# Fitting a minibinder to a cyanobacterial DUF4904 protein

A patch of greasy side chains bordered by charges poses a double problem. A binder has to cover the nonpolar surface closely enough to exclude water, while leaving the charged groups either solvated or paired. Here the patch belongs to a DUF4904 domain-containing protein from Cyanophyceae, and the binder is an 83-residue helical miniprotein.

The target sequence, which may be one domain of the protein: MNREAVVKIIDQYLCAFESGNFSEVQFSSKMQFISPIREEPVVGNDTIRGFLTDVSSRIAAVTIREHIIDYPKASSLFEFKTTKGDVFIFLDYFEFDEEGISLIWPCLDPKLLIADSQRLPQFLTGENY

The starting binder: SEEVSFEDLSEEEKEEIRREAEELIEYLEYQLEESEDDEELREYAERAIEKVKEEARTNPNVRELFDFILLKLFGFLIFRAFR

Computed backbone of the complex, before any changes:
């Protein structure tokens, strides 16, 4: 897959957050997602698509700043502007196969999501889930 | 890391995954209680918990159930951060 094709797929993916419609995004049938709260990948396209749709409900606009592509790998720097006007900057790592996006790994420090008085279950930080 | 499919898991491993999934559900329920003053966040949490309980009732695969619940939790944390 050449650079232009990879950019097109990532652009489709990121722009889908504005509409909440991921149906045309080229996801691999073997797609995995790595959340910042647990290193073991999540599998299941319906589960991952549902999550992405949930997140999109708070996103009003996406600004794509840069793609760094070394096929079958890529990273993209972009902004989410929320429906309340806040702007968040993200860096996602991607992998590709012949079908499309095979791995999505957003780089985010989970400490930014969790207040000190709240705690995640201990097993989420383990290597086996 | 472990690269074992659901079909290769021992009954002990499956029981551990079920227990961990239950802990995630309890954590979501705790977060719902802590969201008393944010109506949108409460509505999100209530819907997420409803979907998780329905998934638990209809999906016998504990690995798939765990992954579903994990992403509902992460979605909640993102939704809370984006308010």
């Amino acid at each position: 897959m050449n650079r232009e094709a990879v950019v097109k797929i990532i652009d489709q993916y990121l722009c889908a957050f504005e509409s909440g419609n991921f149906s045309e995004v080229q996801f691999s049938s073997k797609m995995q997602f790595i959340s910042p709260i647990r290193e073991e990948p999540v599998v299941g396209n319906d589960t991952i698509r549902g999550f992405l749709t949930d997140v999109s409900s708070r996103i009003a606009a996406v600004t794509i700043r840069e793609h760094i592509i070394d096929y079958p790998k890529a990273s993209s720097l972009f902004e989410f502007k929320t429906t309340k006007g806040d702007v968040f900057i993200f860096l996602d790592y991607f992998e590709f196969d012949e079908e499309g996006i095979s791995l999505i790994w957003p780089c985010l420090d989970p400490k930014l999501l969790i207040a000190d008085s709240q705690r995640l279950p201990q097993f989420l930080t383990g290597e086996n889930y | 890391s472990e690269e074992v499919s659901f079909e290769d898991l021992s009954e002990e491993e499956k029981e551990e995954i079920r227990r961990e999934a239950e802990e995630l559900i309890e954590y979501l329920e705790y977060q719902l209680e802590e969201s008393e003053d944010d109506e949108e966040l409460r509505e999100y949490a209530e819907r997420a918990i409803e979907k998780v309980k329905e998934e638990a009732r209809t999906n016998p695969n504990v690995r798939e159930l765990f992954d579903f619940i994990l992403l509902k939790l992460f979605g909640f944390l993102i939704f809370r951060a984006f308010r």

All structures and binding effects here are model predictions, and experiments could show something different.

At the start, the binder's third helix lies along target I37, F51, V55 and L113, ending with binder F82 in an aromatic pocket. The first helix covers target R119 to L124, and the second faces target D54 and R58. Each trial mutates the reference, meaning the best design so far, and is compared with it.

## Trial 1: A45L

With A45L, predicted binding is much weaker. Binder A45, in the second helix, has no lasting contact with the target, yet the variant cannot be placed reliably. Contacts do not explain this, though leucine may crowd the binder's own fold.

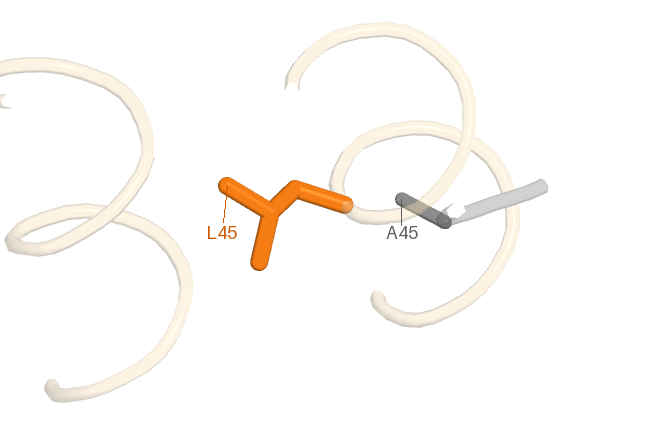
A45L, with no target residue near enough to draw; close-ups show old side chains in gray, new ones in orange and target residues in blue. The close-ups each come from a single predicted structure, whose polar contacts are dashed; only those that persist from model to model count as bonds in the text.

## Trial 2: F79L

F79L is predicted to boost binding. Near the end of the third helix, phenylalanine rests against target R58. Leucine keeps that contact, adds target V55 and hydrogen-bonds to R58 through its backbone. The smaller side chain may let the helix settle closer. This design becomes the reference.

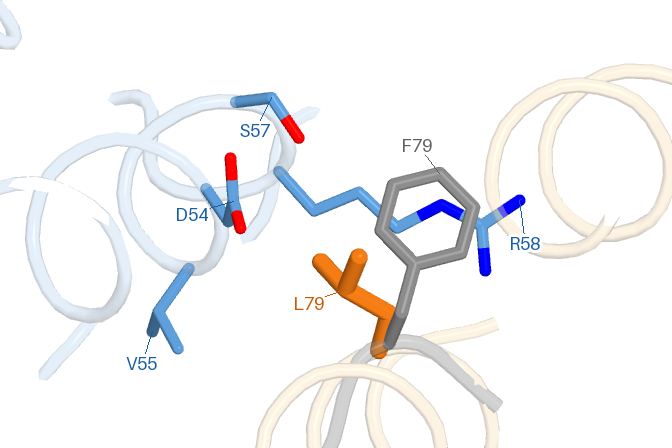
F79L beside target D54, V55, S57 and R58.

## Trial 3: L24W, D38S, L77I and R83E

Together, L24W, D38S, L77I and R83E are predicted to be highly damaging. In the reference, binder L24 meets target F123 and L124, D38 forms a salt bridge with target R58, and L77 covers target I37 and L113. Binder R83 only grazes the surface. The variant's placement is uncertain, and added bulk, a lost charge pair or another change could be responsible.

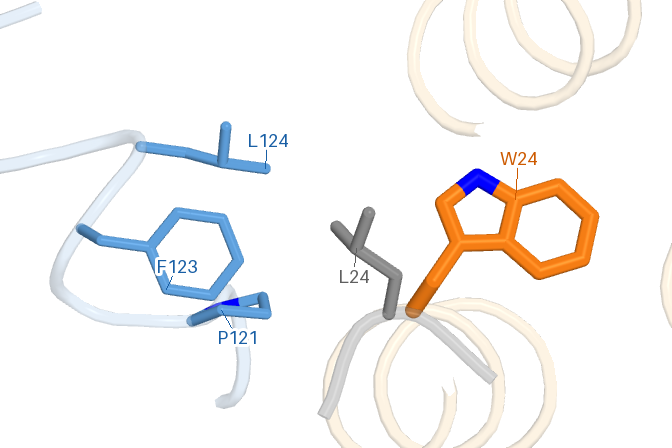
L24W overlaid on the earlier pose, near target P121, F123 and L124.

## Trial 4: L24I, A45L, L70D and L79F

Combining L24I, A45L, L70D and L79F is expected to hurt badly. The set alters the contact with target F123, reverses trial 2 and puts a charge where binder L70 touches target I37 and R38. No dependable complex emerges. Since A45L is very damaging alone, little can be learned about the others.

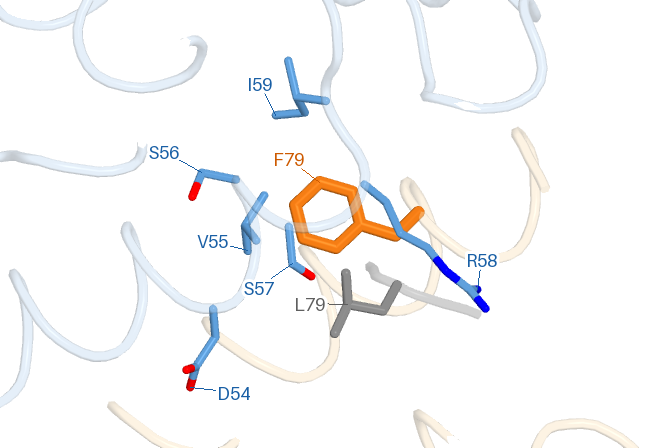
L79F overlaid on the earlier pose, facing target D54 through I59.

## Trial 5: D38W

D38W is predicted to diminish binding sharply. Binder D38, in the loop before the second helix, pairs with target R58, and with tryptophan the model cannot settle on a binding mode. The loop may need aspartate's charge, its compact shape or both.

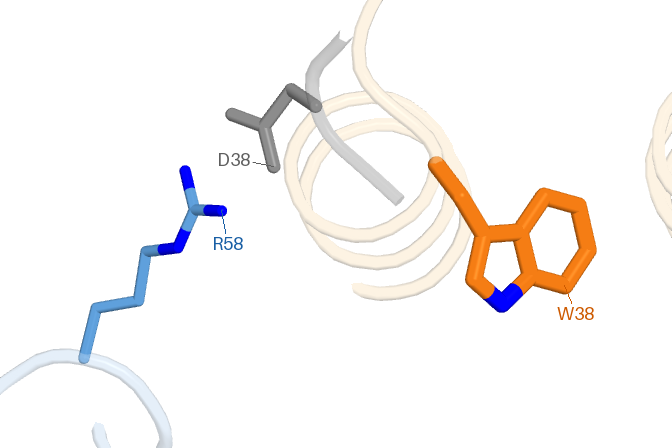
D38W overlaid on the earlier pose, next to target R58.

## Trial 6: D38E, D67E, K72E and L73E

Predicted binding is far weaker with D38E, D67E, K72E and L73E, and the binder's position becomes uncertain. The first two lengthen acids that meet target R58 and the backbone of target V43. K72E turns a salt bridge with target D54 into a likely repulsion, while L73E puts charge beside target I37. None is tested separately.

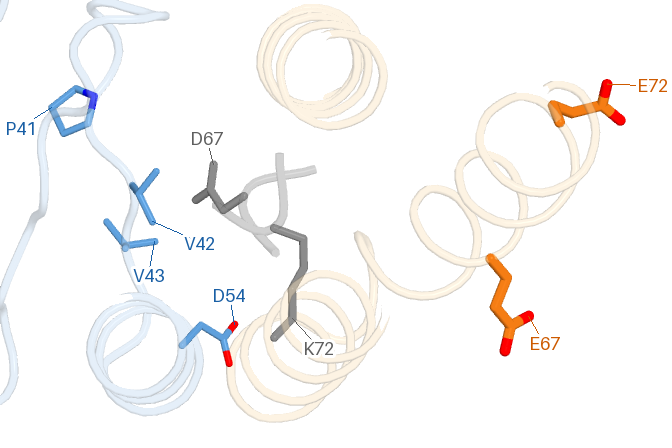
D67E and K72E overlaid on the earlier pose, with target P41, V42, V43 and D54.

## Trial 7: L70A

L70A is expected to hurt binding. Leucine in the third helix lies against target I37 and R38, whereas alanine only brushes them and L124. Binder Y44 also loses its hydrogen bond to target D54, and binder I78 loses target L113. A methyl group seems too small to seat this part of the helix.

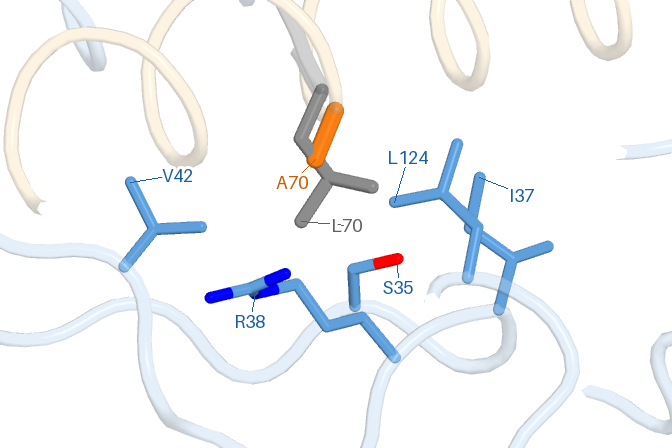
L70A among target S35, I37, R38, V42 and L124.

## Trial 8: Y27L, E40Q, D67Y and L77W

The set Y27L, E40Q, D67Y and L77W is predicted to be severely damaging. It removes the ring covering target R119 to P121, neutralizes a partner of target R58, and introduces large rings near target V42 and I37. Without a trustworthy modelled complex, the blame cannot be divided.

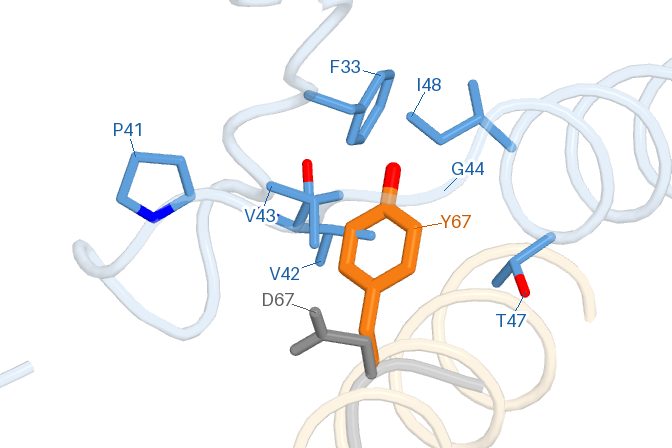
D67Y overlaid on the earlier pose, near target F33, P41 to G44, T47 and I48.

## Trial 9: R63E

R63E is predicted to be tolerated, with little change in binding. Binder R63, early in the third helix, forms a salt bridge with target E40 and a hydrogen bond to the backbone of target P41. Glutamate keeps neither, suggesting that these peripheral bonds add little over contact with water. The reference stays as it is.

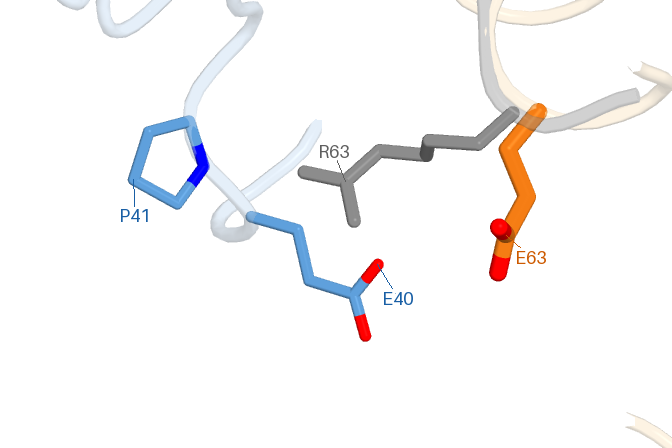
R63E near target E40 and P41.

## Trial 10: Y30E, F68Y, F74Y and L79Q

With Y30E, F68Y, F74Y and L79Q, predicted binding is much weaker. The original side chains meet target R119, T47, the patch around F51, and V55 with R58, respectively. Every replacement is more polar, and burying unpaired polar groups is costly. That explanation is tentative, because the variant has no reliable placement and the mutations come together.

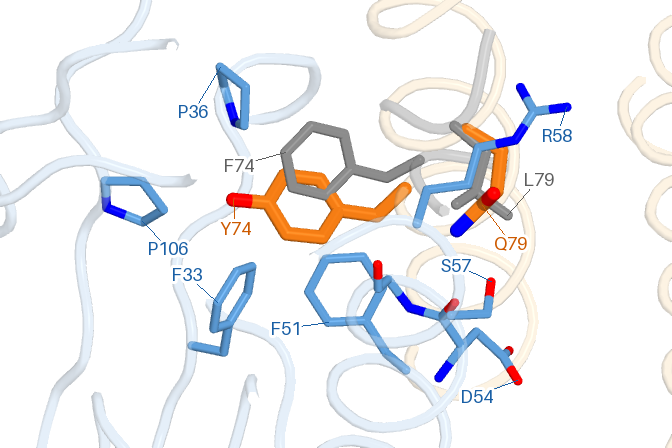
F74Y and L79Q overlaid on the earlier pose, with target residues including F33, P36, F51, V55 and R58.

## Trial 11: Y27R

Y27R is predicted to diminish binding. Tyrosine in the first helix spans target R119, L120 and P121. Arginine retains only R119, and binder L24 loses target L124. A flat ring probably suits this loop better than a flexible chain that brings positive charge near another arginine.

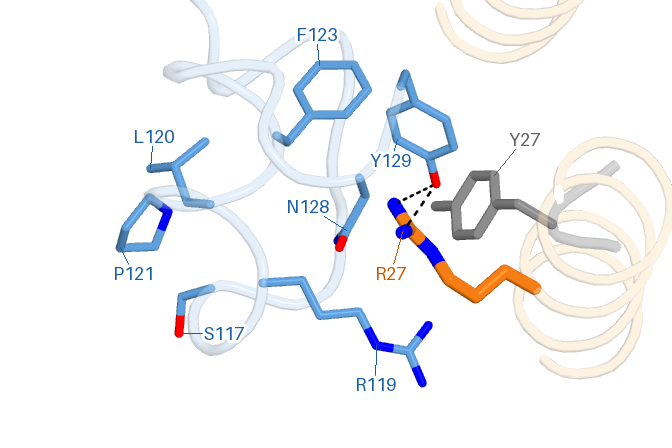
Y27R beside target residues including S117, R119, L120, P121 and F123.

## Trial 12: Y30E

On its own, Y30E is expected to hurt greatly. Binder Y30 leans on target R119, but glutamate makes no persistent contact despite its complementary charge. Binder E23 and L24 also lose target F123, and L24 loses L124, so the ring may help hold the first helix in place. This mutation could be enough to account for trial 10.

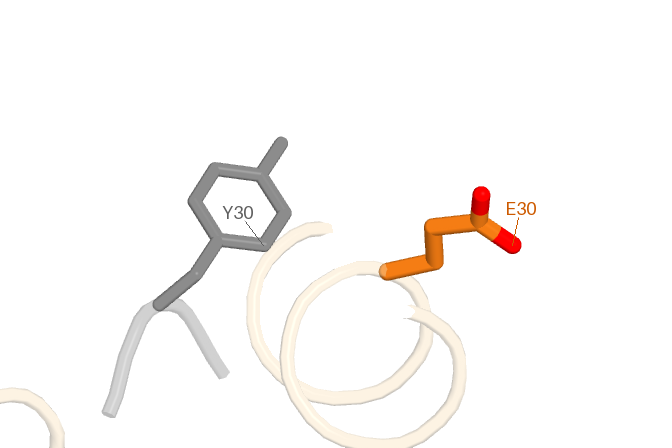
Y30E with the old binder overlaid on the new pose, and no target residue close enough to draw.

## Trial 13: E40D

E40D leaves predicted binding essentially unchanged. Binder E40, in the second helix, forms a salt bridge with target R58 that the shorter aspartate can hardly reach. Binder D38 also pairs with that arginine, which may make this bridge dispensable. The reference keeps E40.

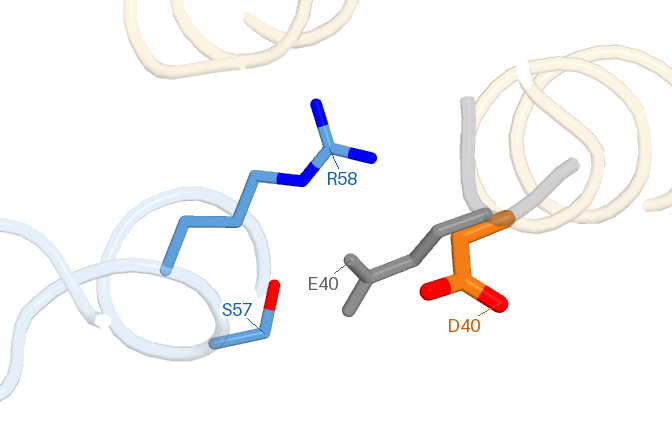
E40D facing target S57 and R58.

## Trial 14: L77Y

Predicted binding is weaker with L77Y. This third-helix position keeps target I37 but trades L113 for I114, while binder Y44 loses its hydrogen bond to target D54. The longer, rigid ring may nudge the binder out of its earlier fit.

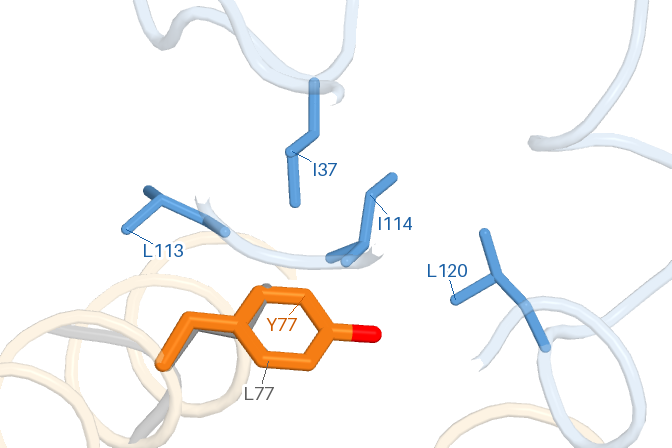
L77Y among target I37, L113, I114 and L120.

## Trial 15: L71M

L71M is predicted to be advantageous. Binder L71 occupies a largely nonpolar hollow lined by target F33, V42, T47, I48 and F51. Methionine keeps all but I48, so extra contacts do not explain the gain. Its flexible, unbranched chain may simply fit with less strain. M71 is carried into the new reference.

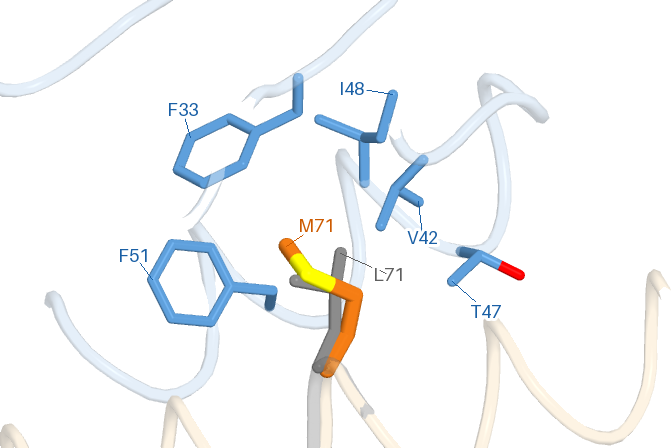
L71M surrounded by target F33, V42, T47, I48 and F51.

## Trial 16: G75A

G75A is predicted to be tolerated, without a clear gain. In the third helix, glycine scarcely reaches target F51 and V55, while alanine makes contact with F51. Binder I78 also gains F51, but it and binder L77 lose target L113. These shifts may cancel, and the reference keeps glycine.

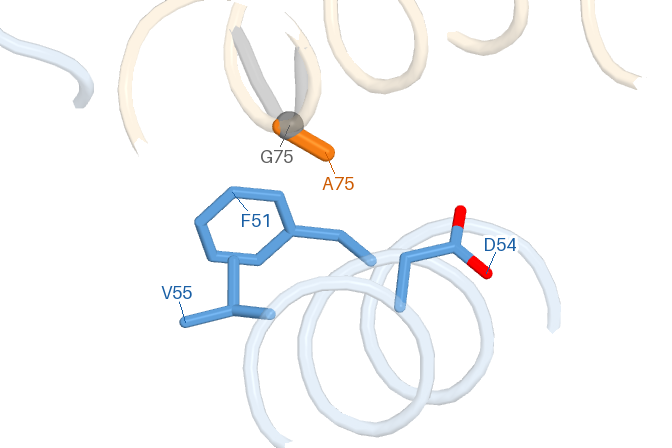
G75A against target F51, D54 and V55.

## Trial 17: D67N

Predicted binding is about the same with D67N. Asparagine stays against target V42 but drops the hydrogen bond to the V43 backbone, while binder F74 gains target L108. Neither the charge nor that bond appears essential. The reference is unchanged.

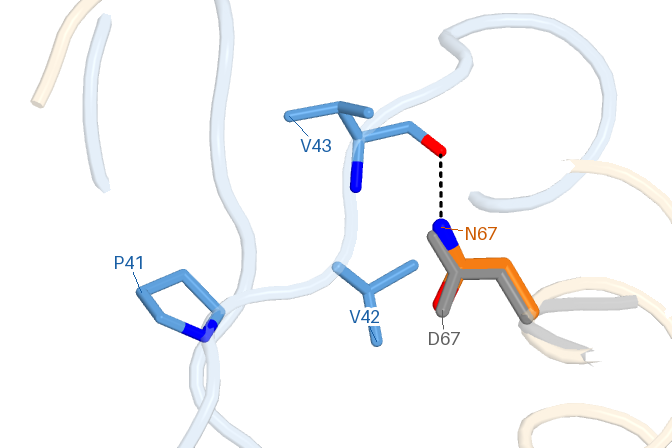
D67N alongside target P41, V42 and V43.

## Trial 18: A56K, D67N, G75A and I78Y

Predicted binding is stronger with A56K, D67N, G75A and I78Y together. Binder Y78 keeps isoleucine's contacts with target V55 and L113 and adds P36 and F51. Binder A75 meets target F51 and D54, N67 holds the V43 backbone hydrogen bond, and K56 stays off the interface. Nearby contacts rearrange: binder M71 gains target I48, while binder F74 loses F33 and takes over I37 from binder L70 and L73.

Fuller coverage around target F51 is a plausible explanation. However, D67N and G75A are neutral singly and the other two are untested alone, so the credit belongs to the set. All four enter the reference.

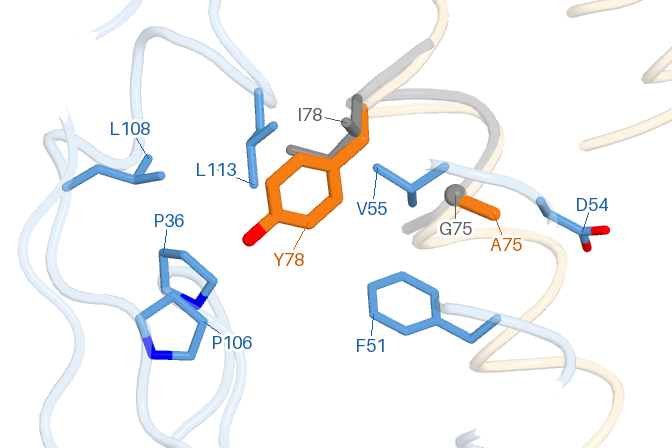
I78Y and G75A with target P36, F51, D54, V55, P106, L108 and L113.

## Trial 19: Y78M

Y78M is predicted to be tolerated, with binding much as before. Methionine keeps target F51, V55 and L113, gives up P36 and reaches F90 and L108. Binder F74 picks up P36 amid other small gains and losses. The position apparently needs neither a ring nor a hydroxyl if the space is filled. The reference retains Y78.

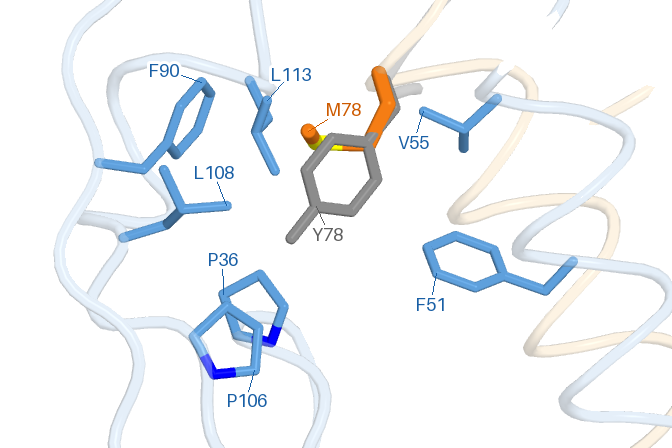
Y78M among target P36, F51, V55, F90, P106, L108 and L113.

## The resulting design

The best design overall comes from trial 18 and carries A56K, D67N, L71M, G75A, I78Y and F79L. Its predicted binding is much stronger than the starting binder's, and its interface is modelled with confidence.

Its sequence: SEEVSFEDLSEEEKEEIRREAEELIEYLEYQLEESEDDEELREYAERAIEKVKEEKRTNPNVRELFNFILMKLFAFLYLRAFR

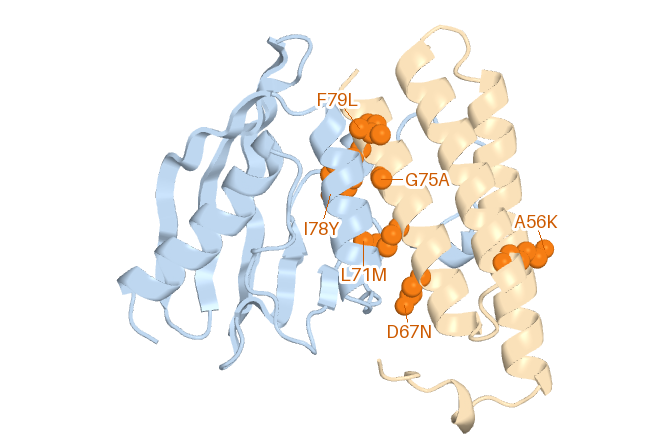
The final complex, with the target in pale blue, the binder in pale orange and side chains that differ from the start as orange spheres.

## What this target wants

The predictions favor a closely fitted, mostly nonpolar third helix. On the binder, that means leucine over alanine at 70, methionine at 71, leucine over tyrosine at 77 and leucine over phenylalanine at 79. Tyrosine or methionine serves at 78, alongside alanine at 75, to cover target F51. Binder F74 sits in the same patch, and F82 fills the pocket of target F80, F88 and F90, though neither is probed alone.

In the first helix, the predictions favor keeping Y27 and Y30 against the target loop around R119, with L24 beside target F123 and L124. Among polar positions, binder D38 opposite target R58 is worth preserving, while 40, 63 and 67 accept the substitutions tried singly. Binder Y44 and K72 partner target D54 in the best design.

The changes to avoid are charged replacements for those first-helix tyrosines, a large ring at binder position 38 or 77, a tiny side chain at 70, and added bulk at 45, even though that residue has no steady contact with the target.